The target in these notes is a PqqD family protein from Pseudomonadota, and the sequence used may be a single domain of it. Proteins of this family are best known as small peptide chaperones in the biosynthesis of the cofactor PQQ.

Target sequence: MDSAMDWDIRPRRAPEIELREVVDGFVAYDPRRDRIHFLNPTAAFVLESCDGELRAGEIPALVAAGFGLDKPPVEDVEACLATLLREGLLVTAEGSNRR

The binder is a minibinder of 93 residues, and the work began from this design.

Starting design: MSLEEIEEKLSPREKKKLEELKEFLKKSKGKEYEPAGVMEIESPEDLLEIGLKYPGAFETIYAEYIAFKGSPEAKKEFEEAKKIFEEIKKENQ

Co-folded model of the target and the binder:
Amino acid sequence: MDSAMDWDIRPRRAPEIELREVVDGFVAYDPRRDRIHFLNPTAAFVLESCDGELRAGEIPALVAAGFGLDKPPVEDVEACLATLLREGLLVTAEGSNRR
Amino acid sequence: MSLEEIEEKLSPREKKKLEELKEFLKKSKGKEYEPAGVMEIESPEDLLEIGLKYPGAFETIYAEYIAFKGSPEAKKEFEEAKKIFEEIKKENQ
Repeated sequence: MDSAMDWDIRPRRAPEIELREVVDGFVAYDPRRDRIHFLNPTAAFVLESCDGELRAGEIPALVAAGFGLDKPPVEDVEACLATLLREGLLVTAEGSNRR
Repeated sequence: MSLEEIEEKLSPREKKKLEELKEFLKKSKGKEYEPAGVMEIESPEDLLEIGLKYPGAFETIYAEYIAFKGSPEAKKEFEEAKKIFEEIKKENQ
């Protein structure tokens, strides 16, 4: 499996995921896998940025703007997106992730 | 690159999204930026680890976990984590 991020994908929340806002983040339930994740504020921000319309490559600058950072945290966002995709919390309709 | 430069290079769509997300961020009090954390909750120990790092979130995460799993067995299993967390909070006053 190619581990390099395809920054042109347009990720969105997987439609089956049940999401609850809690203090300091989200709780995400995957009813198909019966798995529960906690997302801290940064991960929740990244997940909310994934609306199927923004390219993944636009997200690091968005995170930097949202948190008031001088540099886009490209590596952190890449790792976050990779985890969210691997765990099935994000999906793509097109691009390199074919189903 | 500065924050002002980053914000000025955002497209109109990105700026609109940023405004939506800033409202989301207002609910996260007093937090400096930290690396994104995606943490599966498989056991009471996982809940305890999350609660130690995010103490204000423990009770709400616990409540949502129980709501999703929906069983008396899940509630009993996680009640011990709640007791341990409360003891740790007292020790760390």

Everything below, structures and outcomes alike, was computed by a structure prediction model, and none of it was tested at the bench.

In the predicted complex, the starting binder gripped the target in three places. Its second helix lay against the target's helices: binder L21 and L25 sat on target F45, with L25 also reaching G66 and F67, while binder K17 paired with target D51. Next came a loop and a short strand. Binder Y33 sat among T42, F67, L69 and P73 and hydrogen-bonded to D76, and binder residues 37, 39 and 41 paired backbone to backbone with target N40, F38 and I36. Finally, the fourth helix covered the target's strands, with binder F68 against E18, R20, Y29 and I36. Each step below was compared with the best design so far, which we call the template.

The first step combined S11G + L21F. Binder S11, in a loop, came near target E58 without real contact, whereas L21, on helix 2, packed against target F45, E48, S49 and L62. If I had to sum up S11G + L21F in a word, it'd be neutral, as far as the prediction goes, and the template stayed. F21 kept F45 and exchanged the rest for G66 and F67. One greasy side chain had replaced another, which probably explains the small effect.

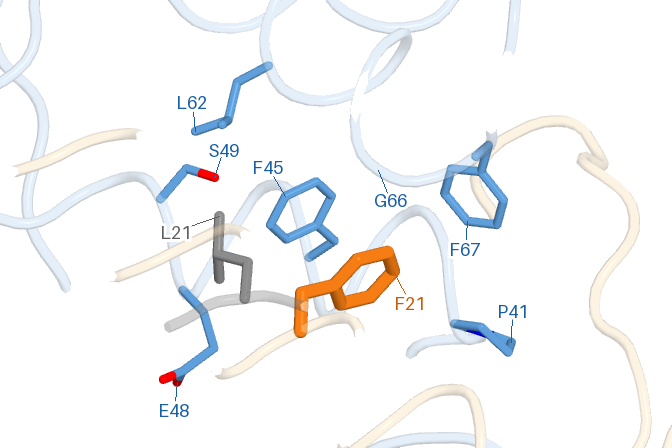
Close-up of L21F, with the old side chain in gray, the new one in orange and target residues P41, F45, E48, S49, L62, G66 and F67 in blue. Here and below, any dashes link polar atoms that lie close in one sampled model; the text follows the consensus of the predictions, so the two can differ.

The second step combined L25I + F68L. Binder L25 packed on target F45, G66 and F67; binder F68, on helix 4, covered E18, R20, Y29 and I36. Bearing the L25I + F68L substitutions, the binder was predicted to bind the target with unchanged strength, so the template was kept. I25 let go of F67, and L68 held only Y29 and I36. Both sites remained hydrophobic, and that may have been enough.

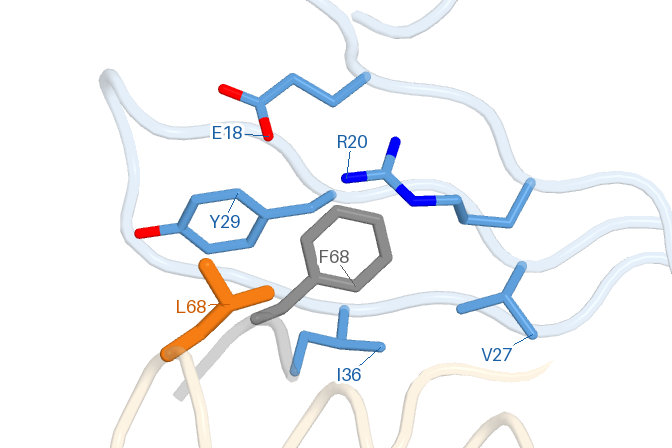
Close-up of F68L, with target residues E18, R20, V27, Y29 and I36.

The third step, G56E + T60S, fell on helix 4. Binder G56 hardly met target V23, and T60 packed on V22. G56E + T60S, applied to this binder, was predicted to yield a tighter binder of the target, and the pair became the new template. E56 came close to target D24, a like charge that should not help by itself. S60 stayed on V22 and its side chain gained a hydrogen bond to the backbone of V23, the likelier source of the gain, though the two replacements were never separated.

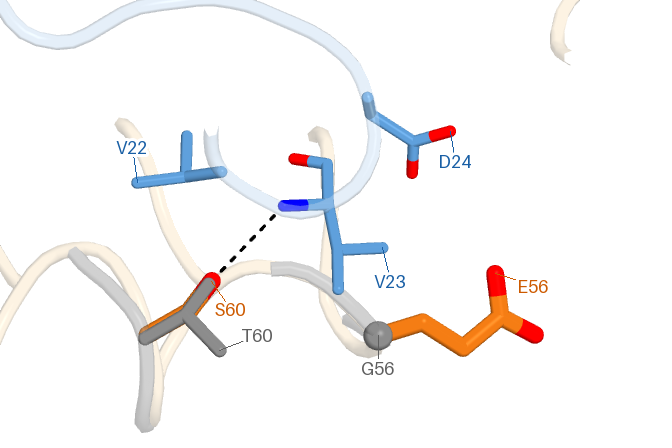
Close-up of T60S and G56E, with target residues V22, V23 and D24.

The fourth step combined F24L + E34S. Binder F24, on helix 2, packed on target F26, P41, A44 and F45, while E34, in the following loop, used its backbone to hydrogen-bond T42. If I had to sum up F24L + E34S in a word, it'd be neutral by the model's reckoning, and the template did not change. L24 kept F26 and A44 and picked up E48. At position 34 the backbone still held T42 and now N40 as well, a contact that depends little on which side chain is there.

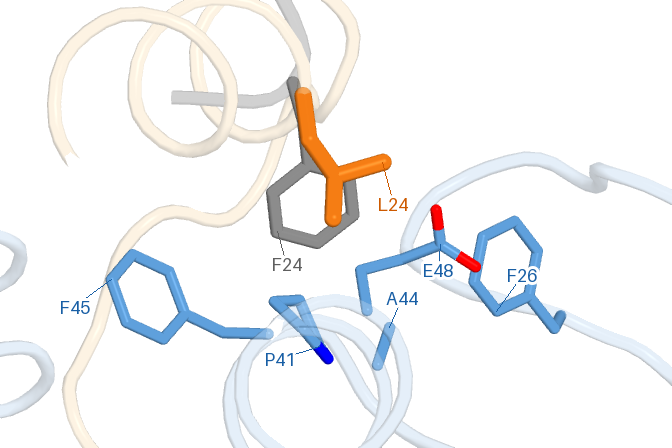
Close-up of F24L, with target residues F26, P41, A44, F45 and E48.

The fifth step made four replacements, Y33M + A36D + E40A + Y65M. Binder Y33 had the contacts described at the start; A36 touched T42, A43 and C80 and hydrogen-bonded D76 through its backbone; E40 formed a salt bridge with target R35; Y65 packed on I36. Bearing these substitutions, the binder was predicted to bind the target with unchanged strength, and the template stood. M33 still filled the same patch and M65 still covered I36, but D36 lost its contacts and A40 its salt bridge. Binder E42 now paired with R35, which may have made up for the lost charge.

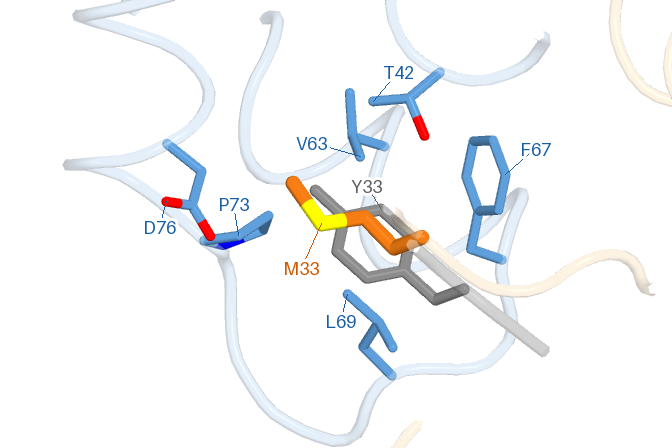
Close-up of Y33M, with target residues T42, V63, F67, L69, P73 and D76.

The sixth step was G37Q + E64K. Binder G37 held target N40 through its backbone, and E64, on helix 4, packed on R20 and V27. G37Q + E64K, applied to this binder, was predicted to yield a binder equivalent to the template, which was retained. Q37 kept the backbone bonds and added side-chain packing on N40. K64 lay along R20, V22 and V27; its longer chain may have offset the placing of a positive charge near R20.

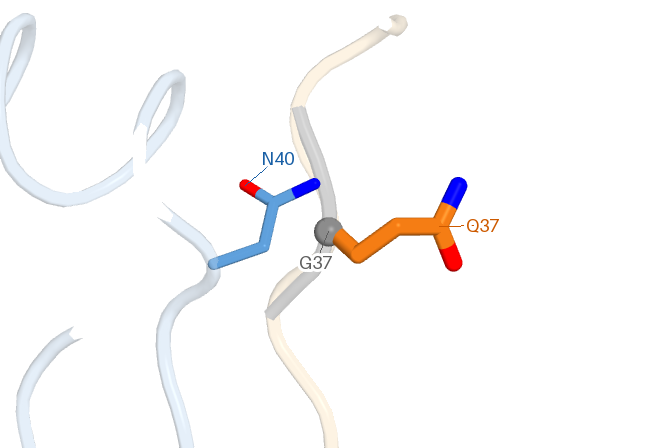
Close-up of G37Q, with target residue N40.

The seventh step was Y54E + E56G. Binder Y54, in the loop before helix 4, packed on target F38 and N40 and hydrogen-bonded N40, while E56 sat near D24. If I had to sum up Y54E + E56G in a word, it'd be worse, on the model's evidence, and the template remained. E54 lost both F38 and N40 and ended up near the like charge of D24; G56 hardly met V23. Exchanging an aromatic ring for a negative charge beside an acidic residue is a plausible cause, although the loss of E56 came with it.

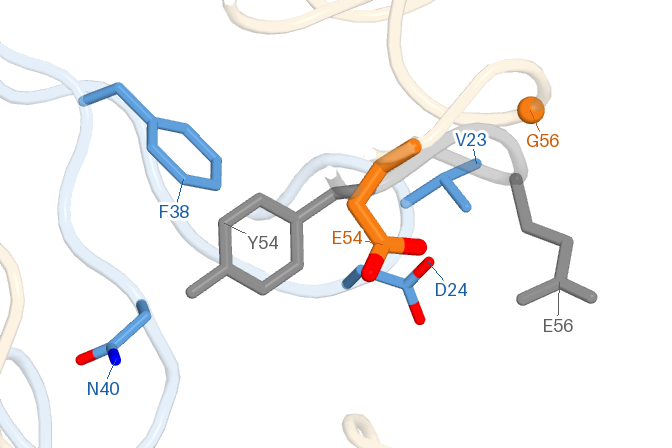
Close-up of Y54E and E56G, with target residues V23, D24, F38 and N40.

The eighth step combined L21F + E40R + A57M + S60H. Binder L21 now packed on target F45 and E48, E40 paired with R35, A57 touched V23, and S60 had its contacts with V22 and V23. Bearing these substitutions, the binder was predicted to bind the target with unchanged strength, so the template held. R40 lost its attraction to R35 but formed a salt bridge with E87, one charge pair traded for another. M57 reached F38 and P41, and H60 kept its packing but not the hydrogen bond.

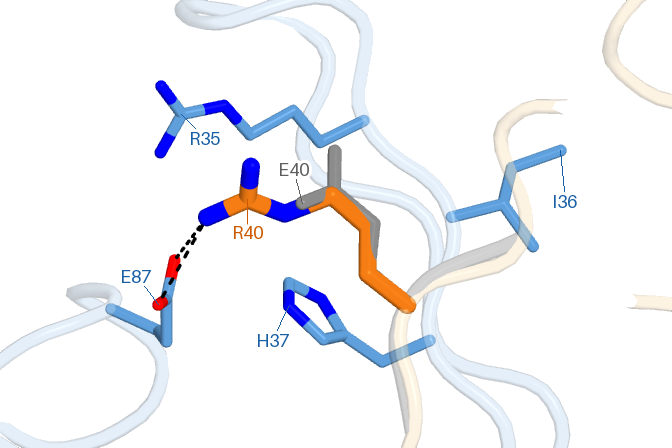
Close-up of E40R, with target residues R35, I36, H37 and E87.

The ninth step was E40T + E64L. Binder E40 paired with target R35 and packed on H37, and E64 packed on R20 and V27. E40T + E64L, applied to this binder, was predicted to yield a binder equivalent to the template, which stayed in place. T40 hydrogen-bonded H37, L64 kept both its neighbours, and binder E42 again took up R35. That substitute salt bridge may be why losing E40 cost so little.

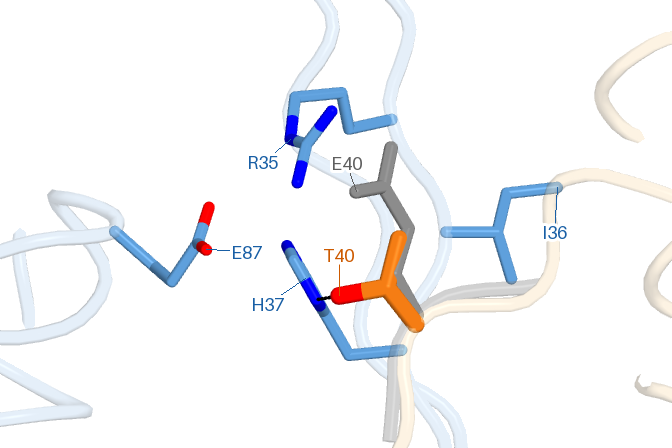
Close-up of E40T, with target residues R35, I36, H37 and E87.

The tenth step was F24M + E56R. Binder F24 packed on target F26, P41, A44 and F45, and E56 sat near D24. If I had to sum up F24M + E56R in a word, it'd be neutral, again only as a prediction, and nothing was carried forward. M24 gave up P41 and gained E48. R56 turned a like-charge contact into a salt bridge with D24, yet no overall gain appeared, and the contacts don't say why.

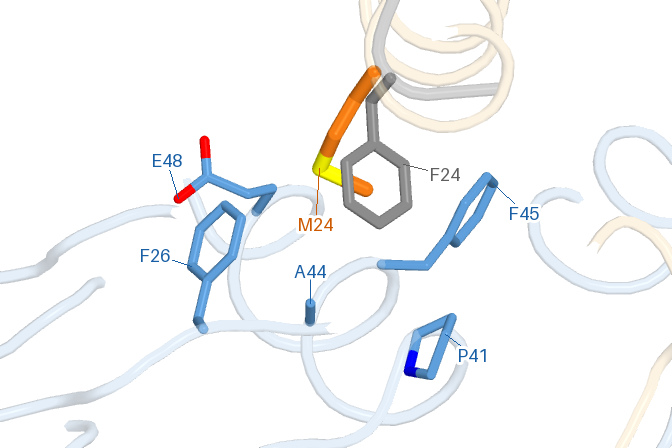
Close-up of F24M, with target residues F26, P41, A44, F45 and E48.

The eleventh step was L3D + E34Q. Binder L3, on helix 1, packed on target G68, and the backbone at E34 bonded T42. Bearing the L3D + E34Q substitutions, the binder was predicted to bind the target with unchanged strength, and the template stayed. D3 still rested on G68, and the backbone bond to T42 survived. With so little lost at either site, a small effect is reasonable.

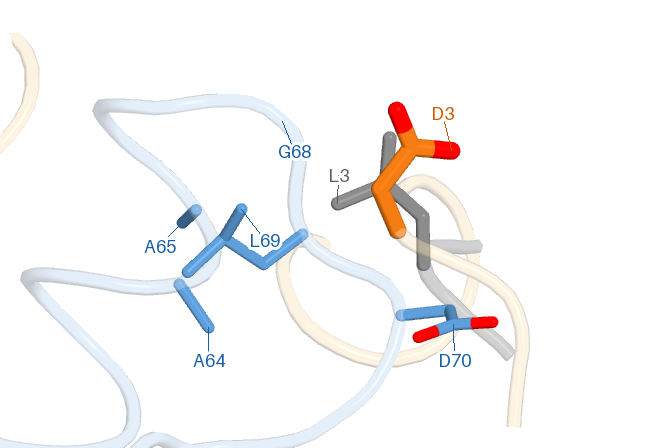
Close-up of L3D, with target residues A64, A65, G68, L69 and D70.

The twelfth step was K27S + E40K + Y54H + K69R. Binder K27 formed a salt bridge with target E21, E40 one with R35, Y54 held F38 and N40, and the side chain of K69 bonded the backbone of D34. K27S + E40K + Y54H + K69R, applied to this binder, was predicted to yield a looser binder of the target, and the template was kept. S27 had only a hydrogen bond to E21, and H54 lost N40. K40 moved its salt bridge to E87, much as R40 had done without harm, while R69 gained a salt bridge with D34. Suspicion therefore falls on 27 and 54, but the step doesn't separate them.

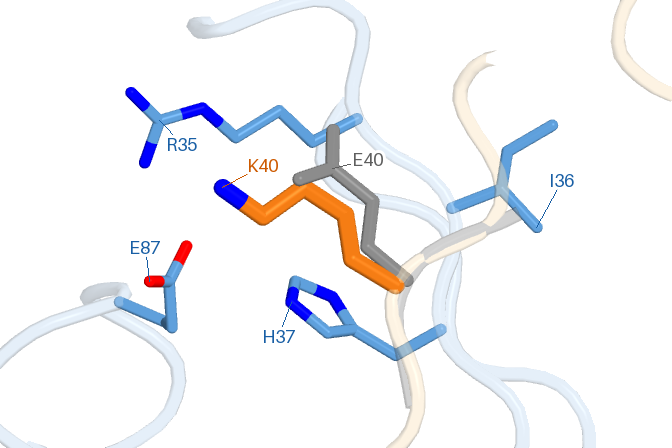
Close-up of E40K, with target residues R35, I36, H37 and E87.

The thirteenth step was F24L + S28M + E32G + E34D. Binder F24 packed on target F26, P41, A44 and F45; S28, in the loop after helix 2, only came near P41 and F67; E32 touched nothing; and the backbone at E34 bonded T42. If I had to sum up F24L + S28M + E32G + E34D in a word, it'd be better, in the model's estimate, and all four were carried into a new template. L24 kept F26 and E48, M28 packed on D24, G25 and P41, and the backbone at D34 bonded both N40 and T42. F24L had earlier been neutral alongside E34S, so the new contacts of M28 are a tempting explanation, but not an isolated one.

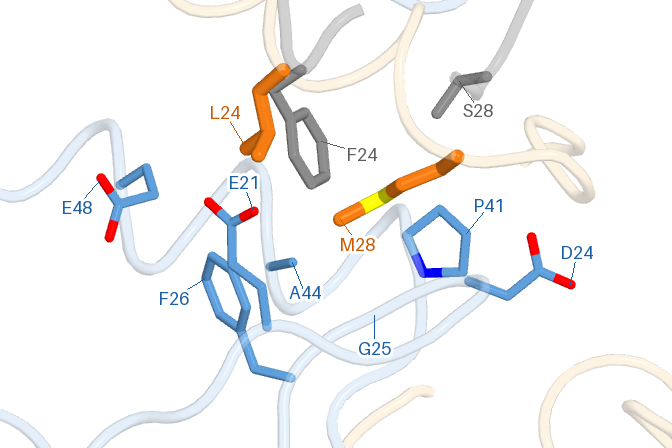
Close-up of F24L and S28M, with target residues E21, D24, G25, F26, P41, A44 and E48.

The fourteenth step was S2Y + I6L + K27H + D34Y. Binder S2 came near target D70, I6 packed on A61, K71 and P72, K27 paired with E21, and the backbone at D34 bonded N40 and T42. Bearing these substitutions, the binder was predicted to bind the target less strongly, so the template stood. Y2 gained packing on D70 and a hydrogen bond to its backbone, and L6 moved to A64 and A65. H27, however, lost the salt bridge with E21, which may have contributed.

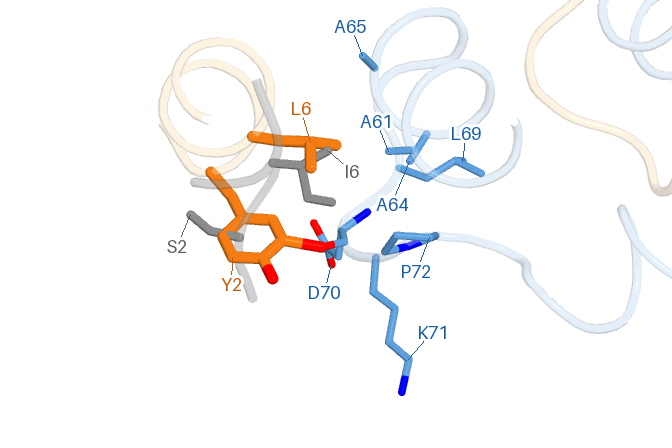
Close-up of I6L and S2Y, with target residues A61, A64, A65, L69, D70, K71 and P72.

The fifteenth step was L25S + K29R + I41L + A57H. Binder L25 packed on target F45, G66 and F67, K29 bonded D24 through its backbone, I41 paired with I36, and A57 touched V23. L25S + K29R + I41L + A57H, applied to this binder, was predicted to yield a far looser binder of the target, and the template was retained. S25 bonded the backbone of G66 but lost all its packing. R29 bonded the backbones of A65 and G66, H57 bonded D24, and L41 kept its contacts. A small polar residue in a greasy patch is the likeliest culprit, though four changes came together.

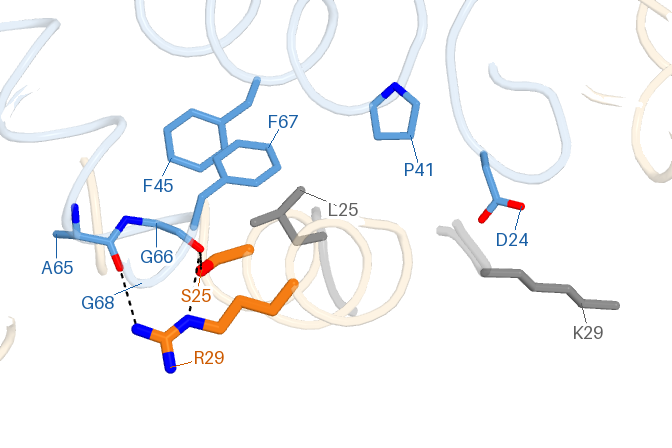
Close-up of L25S and K29R, with target residues D24, P41, F45, A65, G66, F67 and G68.

The sixteenth step was M1E + I6Y + L21Y + Y33I. Binder M1 made little contact, I6 packed on target A61, K71 and P72, L21 on F45, E48 and S49, and Y33 on T42, V63, F67, L69, P73 and D76, with a hydrogen bond to D76. If I had to sum up M1E + I6Y + L21Y + Y33I in a word, it'd be worse, according to the prediction, and the template stayed. Y6 kept only P72, and Y21 hydrogen-bonded E48. I33 held T42, F67 and L69 but had no polar group to offer D76, a probable part of the loss.

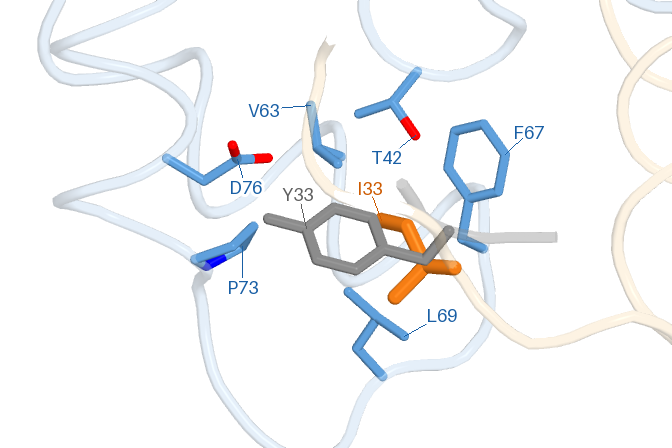
Close-up of Y33I, with target residues T42, V63, F67, L69, P73 and D76.

The seventeenth step was L3R + L25Y + I41Y + K69F. Binder L3 packed on target A65 and G68, L25 on F45, G66 and F67, and I41 on I36, while K69 bonded the backbone of D34. Bearing these substitutions, the binder was predicted to bind the target far less strongly, and the template did not move. Y25 kept only F67, and F69 lost the hydrogen bond. R3 bonded the backbone of G68, and Y41 spread over I36, H37 and F38. Tyrosine's bulk may have suited position 25 poorly, but the blame can't be assigned to one change.

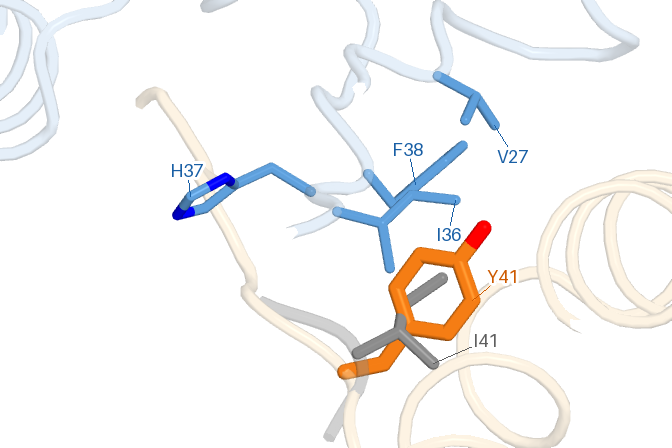
Close-up of I41Y, with target residues V27, I36, H37 and F38.

The eighteenth step was G37S + F68I. Binder G37 paired with target N40 through its backbone, and F68 covered E18, R20, V27, Y29 and I36. G37S + F68I, applied to this binder, was predicted to yield a binder equivalent to the template, which was kept. S37 held the backbone pairing and packed on N40; I68 kept R20, Y29 and I36. As with F68L, a smaller greasy side chain seemed to suffice.

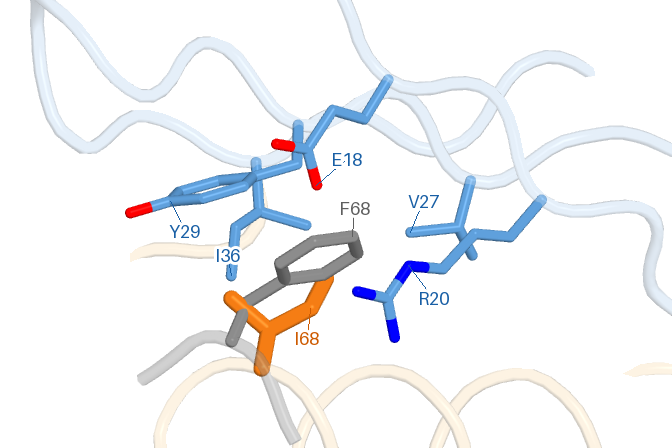
Close-up of F68I, with target residues E18, R20, V27, Y29 and I36.

The last step was Y33G + V38F. Binder Y33 had its broad patch and its bond to target D76, and V38, on the strand, packed on H37, T83 and L84. If I had to sum up Y33G + V38F in a word, it'd be worse, as predicted, and the template was final. F38 reached further, to L39, E87 and L89, but G33, with no side chain, hardly met T42 and L69. The emptied patch at 33 is the natural suspect.

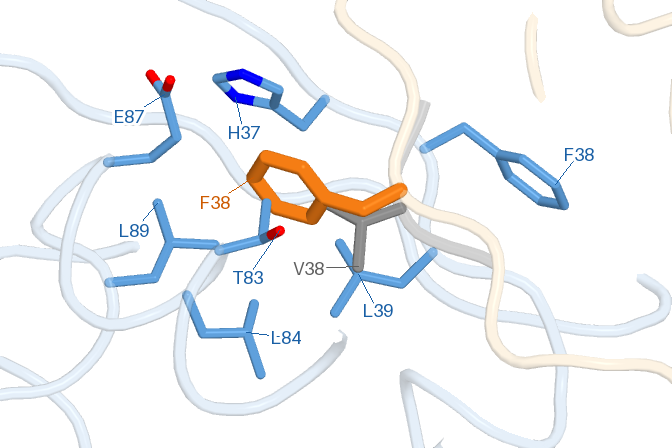
Close-up of V38F, with target residues H37, F38, L39, T83, L84, E87 and L89.

The best design was therefore the one from the thirteenth step, carrying F24L, S28M, E32G, E34D, G56E and T60S, and predicted to bind better than the start.

Final design: MSLEEIEEKLSPREKKKLEELKELLKKMKGKGYDPAGVMEIESPEDLLEIGLKYPEAFESIYAEYIAFKGSPEAKKEFEEAKKIFEEIKKENQ

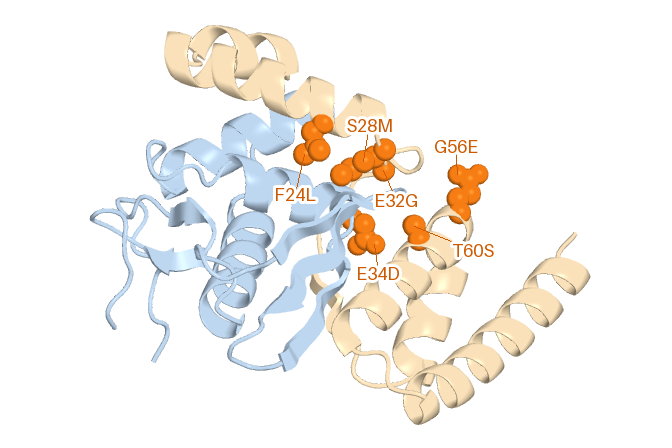
The whole final complex, with the target in pale blue, the binder in pale orange and the side chains that differ from the start as orange spheres.

What, then, does this target want from a binder? The predictions favor a greasy, fitted side chain at binder position 25, against target F45, G66 and F67: isoleucine was tolerated, while serine and tyrosine both appeared in the heaviest losses. At 33 they favor a large side chain across T42, F67 and L69. Tyrosine also bonds D76, and methionine passed, but isoleucine and glycine came with losses. At 54 they favor tyrosine, facing F38 and N40, since glutamate and histidine each came with a loss. At 27, lysine opposite E21 looks worth keeping, as both of its replacements sat in weaker designs.

Other sites looked forgiving. Position 24 accepted phenylalanine, leucine or methionine, and 68 accepted phenylalanine, leucine or isoleucine. Position 40 accepted several side chains, perhaps because E42 or target E87 could supply another charge pair. The two gains came with serine at 60, near the backbone of V23, and methionine at 28, over D24, G25 and P41; both arrived in company, so their credit is provisional. What to avoid, on these predictions, is a small or polar residue in the greasy patches, and new negative charge near D24 that brings no other contact.